# Interface replacements in a minibinder against a bacterial phosphotyrosine protein phosphatase I domain-containing protein

The surface covered by the binder consists of an alanine-rich helix face and neighbouring, largely nonpolar loops, bordered by glutamate and glutamine side chains. It belongs to a bacterial phosphotyrosine protein phosphatase I domain-containing protein. The binder is a helical miniprotein of 92 residues.

Target sequence: MEKTRVLFVCGQNSARSQIAEAWLTHLAPEAYEAHSAGIEPAPINPLAVAVMAERGIDIARKRTKLVAEAVAELAAKGQQFDVVVTVCTKAAGVCPFVPGVAVTERWSFDDPGAIMAEGTASQEEKLARVRAVRDDIERTLRAWIADRKSAERKIAKEKA

Starting binder sequence: GSQEQLAFGVIGASSGSQSSIAKQIEKFLKAVEKGEIILTNKEQDFVLKFIRELIKYFEKKEDTPENRKLIRALKEDLKYAEKLFKRLRAQQ

Structure prediction before any mutation:
């Protein structure tokens, strides 16, 4: 069975790309091999860990890694990513990119790192906002999976 | 969302063939040199870092003819990128 290899890239690989990797693995493990990486990796975000645990998904021990490290690990096996998804901060308007590897999707979500750093918000307010990011990522992935299934059926019919 | 520098920043000569990561990086750098891709100074710095990290990764791996060839190709990419970005910054 040949799975589609997907790399999710955000700035730090501490929240959004980790959540996306975990959701894709949970939602469609038969069709996809999900990975994630960051431009400047930072420790995993504890709010991301908490909100994913609410869905029974444990990311507490996920290691964050450089984009080059993720690319090189596959290249060492004679493999490469089929899809690269870069994840942007909605407010920033600037997305990370992966040099030399085609970027097929760009998605925008609020930054859990920035949410965590806010000095005036309570822990419960921060959790609620990161929960919304988790749900937004899930919604985006479910639509993306459905769209790809529809495209695959169309191609299969054209060959019949 | 961001305006579509990534639409131009994806290797626009996205390869229709399988190629090594060193060749993909070479095509990307040539597109930058031709002005088909515009990089900020921060993005140029990231490209150099990315290539250096790839080299570092493969230097830690088993010493095989394949790995030596890849490392040489990546080092050529790095030299090309360094020269290119120095020239582009001098034109600012």
């Amino acid at each position: 069975m040949e799975k589609t290899r997907v790399l999710f890239v955000c700035g730090q690989n501490s929240a959004r790309s980790q959540i996306a990797e975990a959701w894709l693995t949970h939602l469609a493990p038969e069709a996809y091999e999900a990975h994630s990486a960051g431009i400047e990796p930072a420790p995993i975000n504890p709010l991301a860990v908490a909100v994913m645990a609410e869905r029974g998904i444990d990311i507490a021990r996920k290691r964050t890694k450089l984009v080059a490290e993720a690319v090189a690990e596959l290249a060492a096996k004679g493999q490469q990513f089929d899809v690269v998804v870069t994840v942007c901060t909605k407010a920033a308007g600037v997305c990370p990119f992966v040099p030399g590897v085609a970027v097929t999707e760009r998605w925008s979500f609020d930054d859990p790192g920035a949410i965590m750093a806010e000095g005036t918000a309570s822990q419960e307010e921060k959790l609620a906002r990161v929960r919304a990011v988790r749900d937004d990522i899930e919604r985006t992935l479910r639509a993306w999976i459905a769209d790809r299934k529809s495209a695959e059926r169309k191609i299969a019919k054209e060959k019949a | 969302g961001s305006q579509e520098q990534l639409a131009f920043g994806v290797i626009g000569a996205s390869s229709g063939s399988q190629s090594s990561i060193a060749k993909q990086i070479e095509k990307f750098l040539k597109a930058v040199e031709k002005g088909e891709i515009i990089l900020t100074n921060k993005e140029q710095d990231f490209v150099l870092k990315f290539i250096r990290e790839l080299i570092k990764y493969f230097e830690k791996k088993e010493d095989t003819p394949e790995n030596r060839k890849l490392i040489r190709a990546l080092k050529e990419d790095l030299k090309y990128a360094e020269k290119l970005f120095k020239r582009l910054r001098a034109q600012q």

Residues are the binder's unless marked as the target's. Initially, helix 3 lays F50, E53, L54, Y57 and F58 along the target helix, while F46, V47 and F28 of helix 2 gather around target F97. All structures and outcomes come from computational prediction, and none is measured. Each mutant is built from and compared with the incumbent, the best design so far.

## E4->P/V10->L/Q24->K

The combination E4->P/V10->L/Q24->K is predicted to be neutral and is not retained. In helix 2, lysine preserves the hydrogen bond that glutamine makes to target Q80. Position 4 in helix 1 loses a marginal contact with target R106, and loop residue L10 now grazes target G100, V101 and A102. As the binder shifts, Y57 gains target E69, but F28, K49 and F50 each lose a contact, so gains and losses may offset one another.

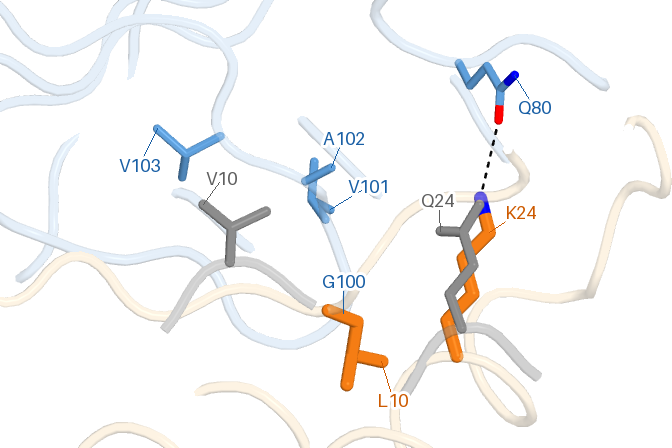
Q24->K and V10->L near target Q80 and G100 to V103, with old side chains gray, new ones orange and target residues blue. Here and below, any dashes link polar atoms that lie close in one sampled model; the description keeps to bonds found in a majority of the models.

## F28->L/K49->R

The mutant F28->L/K49->R ranks lower than the incumbent. In helix 3, R49 keeps the hydrogen bond to the backbone of target I39 and adds a salt bridge to target E40. However, L28 only brushes target G100, whereas phenylalanine rests against target F97, and Q24 loses its hydrogen bond. These losses may outweigh the new charge pair, although neither replacement is isolated.

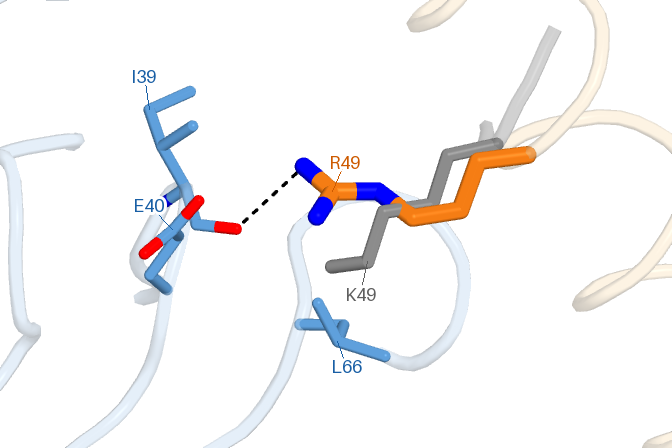
K49->R beside target I39, E40 and L66.

## S14->Y

With S14->Y, predicted affinity falls sharply. The loop serine has no stable target contact, whereas tyrosine lies against target A75 and Q80 and adds a backbone hydrogen bond to the latter. The binder also moves, separating F28 from target F97. Local gains may therefore come at the expense of the overall fit.

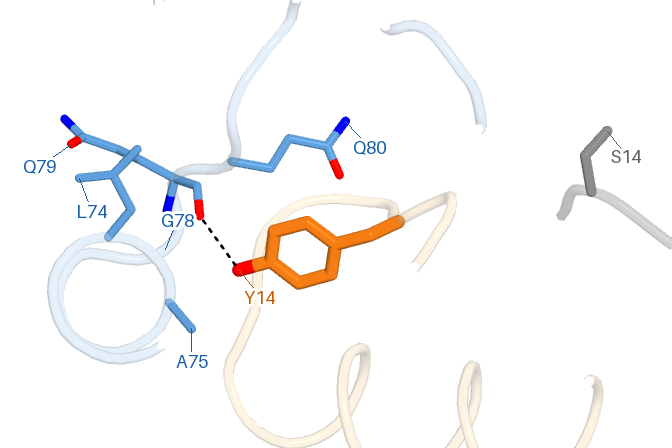
S14->Y near target A75 and Q80, with the old binder superimposed on the new pose.

## E53->M/Y57->R

The double replacement E53->M/Y57->R underperforms severely in silico. In the incumbent, E53 contacts target L66 and A68, and the Y57 ring covers target A72 and E73. The mutant cannot be placed reliably on the target, so its contacts are unknown. Losing the acid, the ring or both could be responsible.

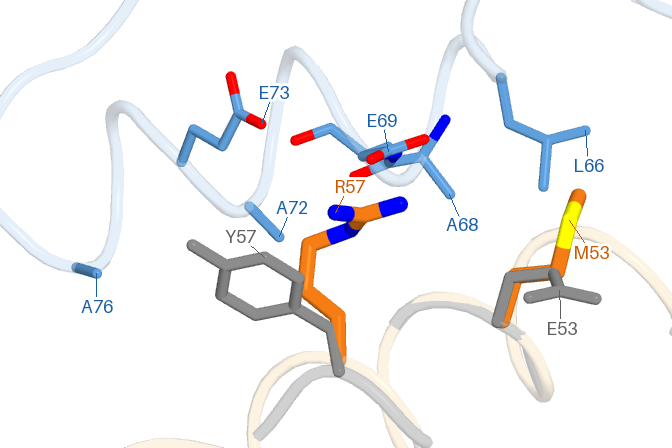
E53->M and Y57->R overlaid on the earlier pose, near target L66, A68, A72 and E73.

## E53->L

On its own, E53->L is predicted to be strongly deleterious. Leucine keeps target A68 but loses target L66. In the altered pose, L39 reaches target F97, while K49 no longer bonds to the backbone of target I39. Despite its nonpolar neighbours, position 53 appears to suit an acidic side chain, perhaps because that helps orient K49 one helical turn away.

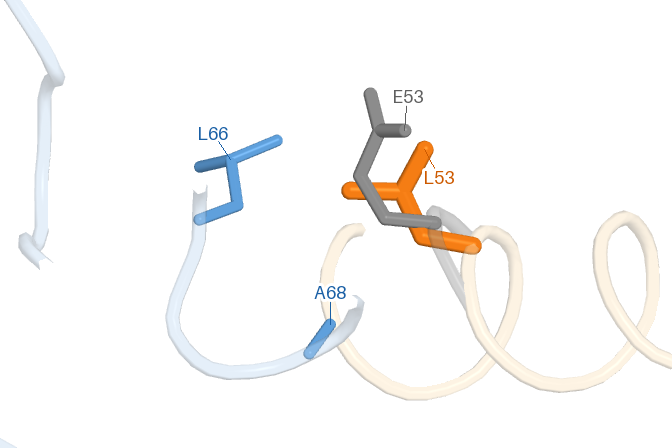
E53->L beside target L66 and A68.

## S2->D/Q3->S/F50->V

Predicted affinity falls for S2->D/Q3->S/F50->V. The helix 1 replacements remove only glancing contacts with target G93 and R106. F50 spans target V67, A68, V71 and P99, bridging helix and loop, whereas the smaller valine reaches only target F97. Loss of this bridge is the likeliest cause, despite a new contact between I21 and target A75.

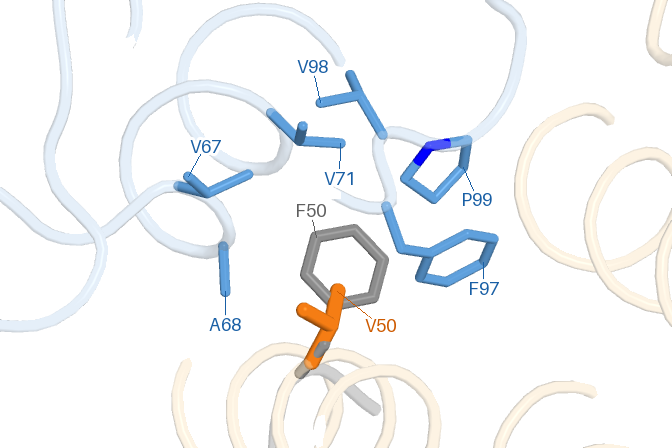
F50->V among target V67, A68, V71, F97 and P99.

## S14->L

The single replacement S14->L ranks lower. Neither serine nor leucine makes a persistent target contact, so the contacts do not explain the result, although the pose changes. Together with the tyrosine mutant, it suggests that this loop position accommodates bulk poorly.

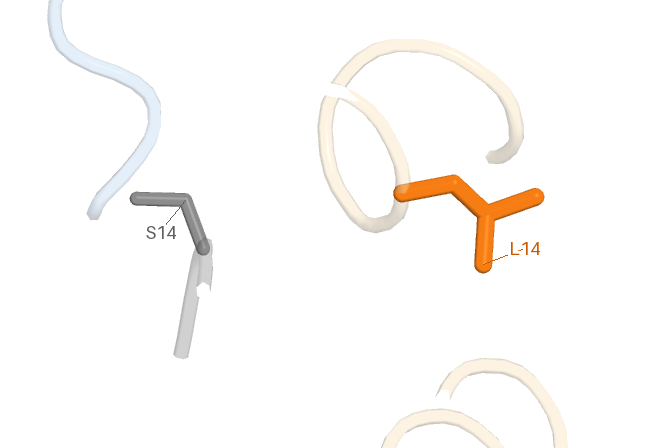
S14->L with the old binder superimposed on the new pose and no target residue near enough to draw.

## E4->D/F28->L

The pair E4->D/F28->L underperforms in silico. D4 loses the faint contact with target R106. Position 28 moves from target F97 to target P99, and L39 meets target F97 instead. Both mutants containing L28 rank lower, which suggests a preference for an aromatic ring here, though each carries another replacement.

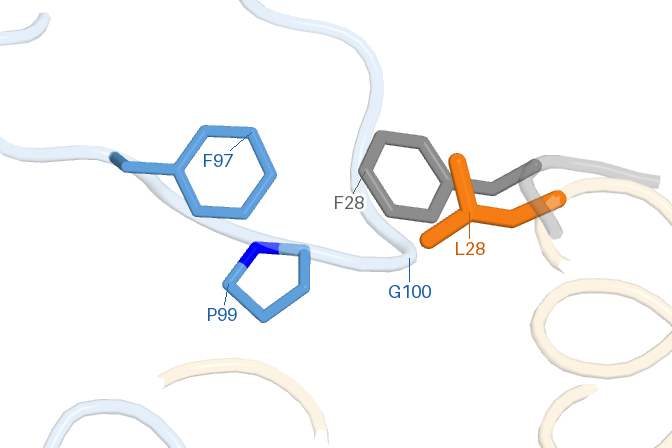
F28->L near target F97, P99 and G100.

## V47->M/F50->A/Y57->R

The triple mutant V47->M/F50->A/Y57->R ranks far below the incumbent. No dependable binding pose emerges. The replacements alter the valine against target F97 and remove both the ring at target V67 and V71 and the ring over target A72. Helix 3 probably loses too much nonpolar surface, but the individual effects cannot be separated.

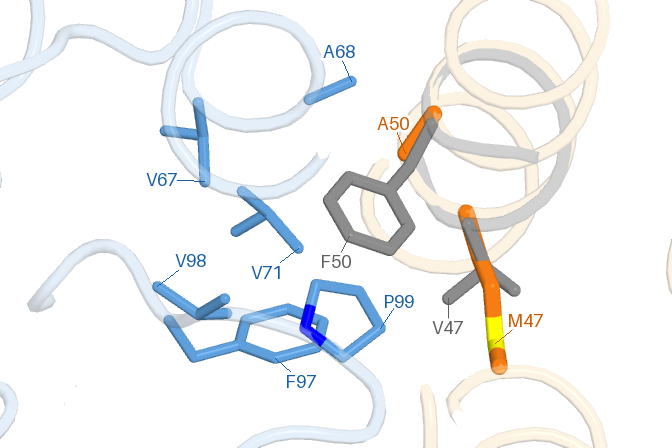
F50->A and V47->M overlaid on the earlier pose, near target V67, V71, F97 and P99.

## I21->N/Y57->M

For I21->N/Y57->M, predicted affinity falls steeply. The binder's placement is again uncertain. In the incumbent, I21 of helix 2 just reaches target V71, and Y57 covers target A72 and E73. Flexible methionine may substitute poorly for a flat ring, and polar asparagine could also disturb the binder's own packing.

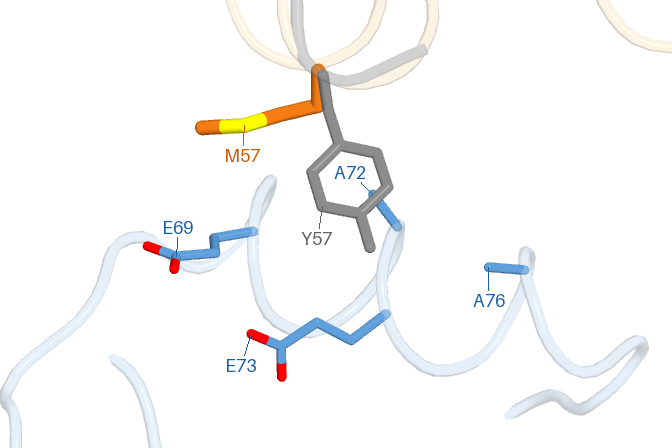
Y57->M near target E69, A72, E73 and A76.

## S2->P/Q24->K/F28->Y

The mutant S2->P/Q24->K/F28->Y ranks about level with the incumbent, which stays in place. P2 loses a slight contact with target G93, K24 no longer hydrogen-bonds to target Q80, and Y28 only skims target F97, P99 and G100. Possible compensation comes from the G12 backbone bonding to target Q80 and from Y57 reaching target E69.

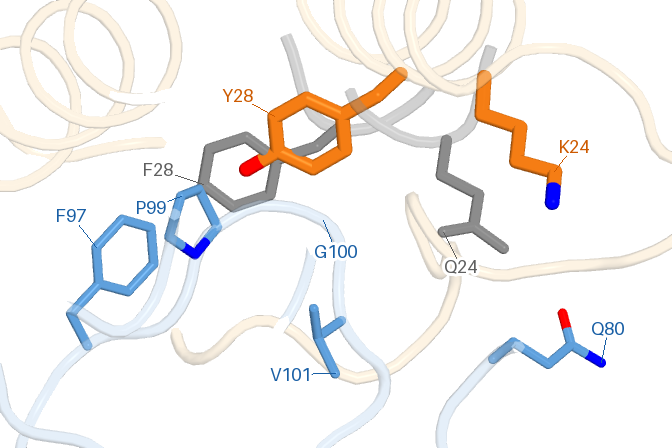
F28->Y and Q24->K near target Q80, F97, P99 and G100.

## G16->K/K42->M/K79->A

The combination G16->K/K42->M/K79->A outperforms the starting design in silico and becomes the incumbent. Loop position 16 and helix 4 position 79 lack stable target contacts before and after. In helix 3, M42 settles against target G93, where lysine makes no lasting contact. The binder shifts so that F8 meets target C95 and F97 and G9 forms a backbone-to-backbone hydrogen bond with target G100, while F46 leaves target F97. Uncharged methionine plausibly suits this nonpolar loop, but the other replacements may contribute indirectly.

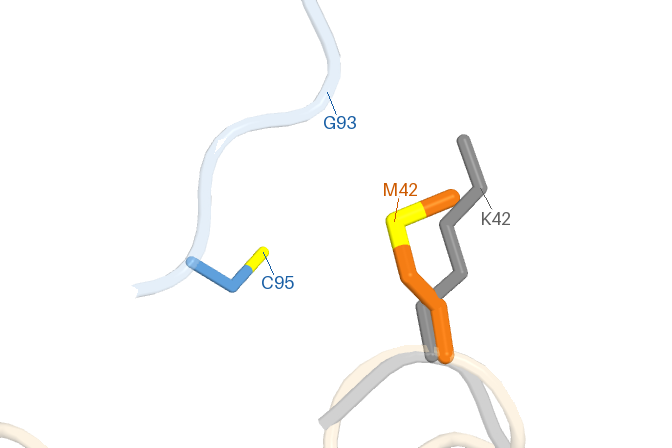
K42->M near target G93 and C95, with the old binder superimposed on the new pose.

## F8->Y/F46->A

Predicted affinity rises with F8->Y/F46->A, and both replacements are carried forward. F8 in helix 1 lies against target C95, P96 and F97, whereas Y8 only grazes target G100 and A102. A46 retains target C95 but gives up target I39 and V94, and Y57 loses target E73. These reduced contacts do not account for the gain. One possibility is that less crowding around the target loop lets the binder seat better.

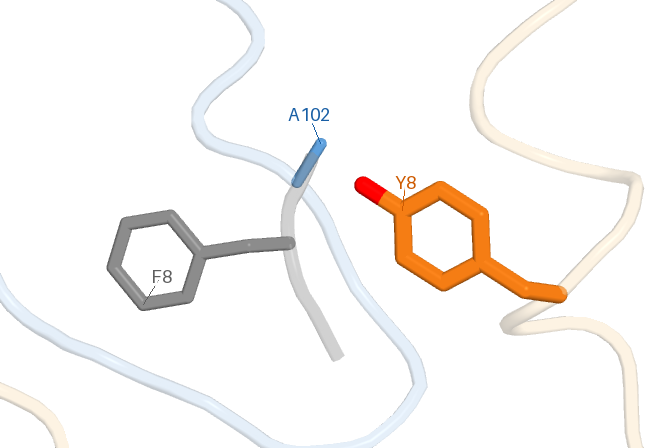
F8->Y near target A102, with the old binder superimposed on the new pose.

## E53->D

The replacement E53->D is predicted to be beneficial and joins the incumbent. Aspartate contacts target L66 just as glutamate does, and the adjusted pose brings V10 against target G100. Given the result with leucine, a reasonable inference is that the carboxylate matters and fits better on a shorter side chain.

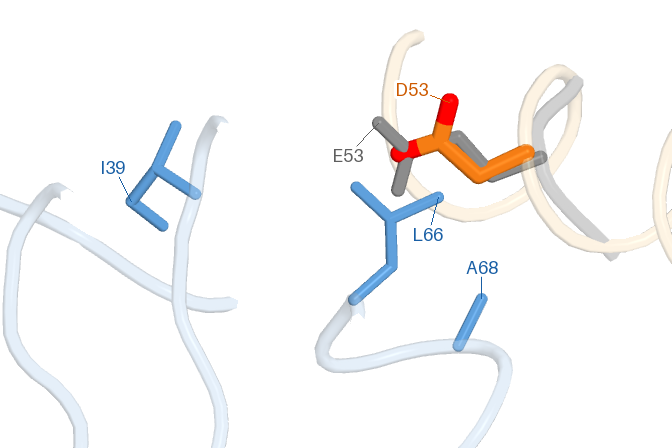
E53->D near target I39, L66 and A68.

## Q18->F/L54->V/F58->K

The mutant Q18->F/L54->V/F58->K ranks lower and is not adopted. Q18 in helix 2 hydrogen-bonds to the backbone of target A72 and rests on target A75 and A76. Phenylalanine cannot make that bond and has no stable contact. Shortening L54 leaves only light contact with target A68 and A72, K58 loses the contact of F58 with target A72, and V10 leaves target G100. All three replacements thin the coverage of the target helix, so any could contribute.

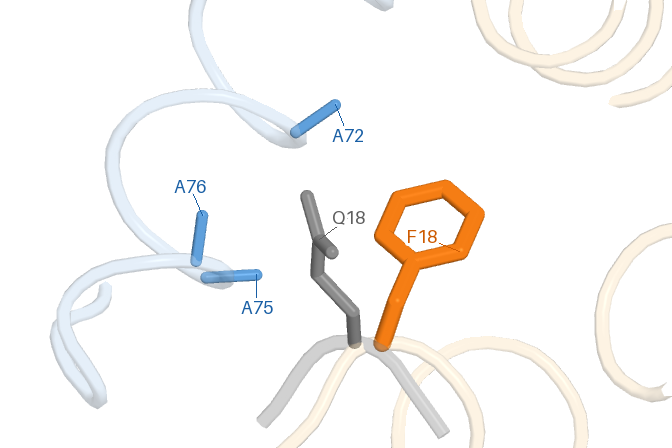
Q18->F beside target A72, A75 and A76.

## Final design and interface preferences

The best design carries F8->Y/G16->K/K42->M/F46->A/E53->D/K79->A and ranks far higher than the start, with a confidently predicted interface.

Final binder sequence: GSQEQLAYGVIGASSKSQSSIAKQIEKFLKAVEKGEIILTNMEQDAVLKFIRDLIKYFEKKEDTPENRKLIRALKEDLAYAEKLFKRLRAQQ

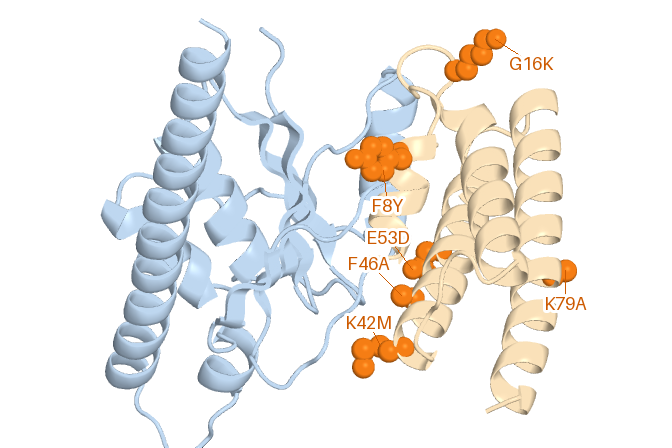
The final complex, with the target pale blue, the binder pale orange and side chains that differ from the start as orange spheres.

The predictions favor large nonpolar side chains on helix 3 against the target's alanine-rich helix. F50 bridges that helix and the loop bearing target F97 and P99, while L54, Y57 and F58 cover target A68 and A72. From helix 2, Q18 adds a hydrogen bond and I21 meets target A75. Target F97 appears best served by an aromatic residue at position 28, alongside V47. Near target G93 and C95, the favored designs have methionine at 42 and alanine at 46, although neither is tested alone.

At the polar edge, K49 bonds to the backbone of target I39 and pairs with target E40. Single replacements give the clearest guidance, favoring a short acid over leucine at 53 and serine over bulky residues at 14. The predictions also argue against removing the rings at 28, 50 and 57, with the caveat that those changes always come with others. Added contacts alone do not ensure higher predicted affinity, particularly when they displace existing ones.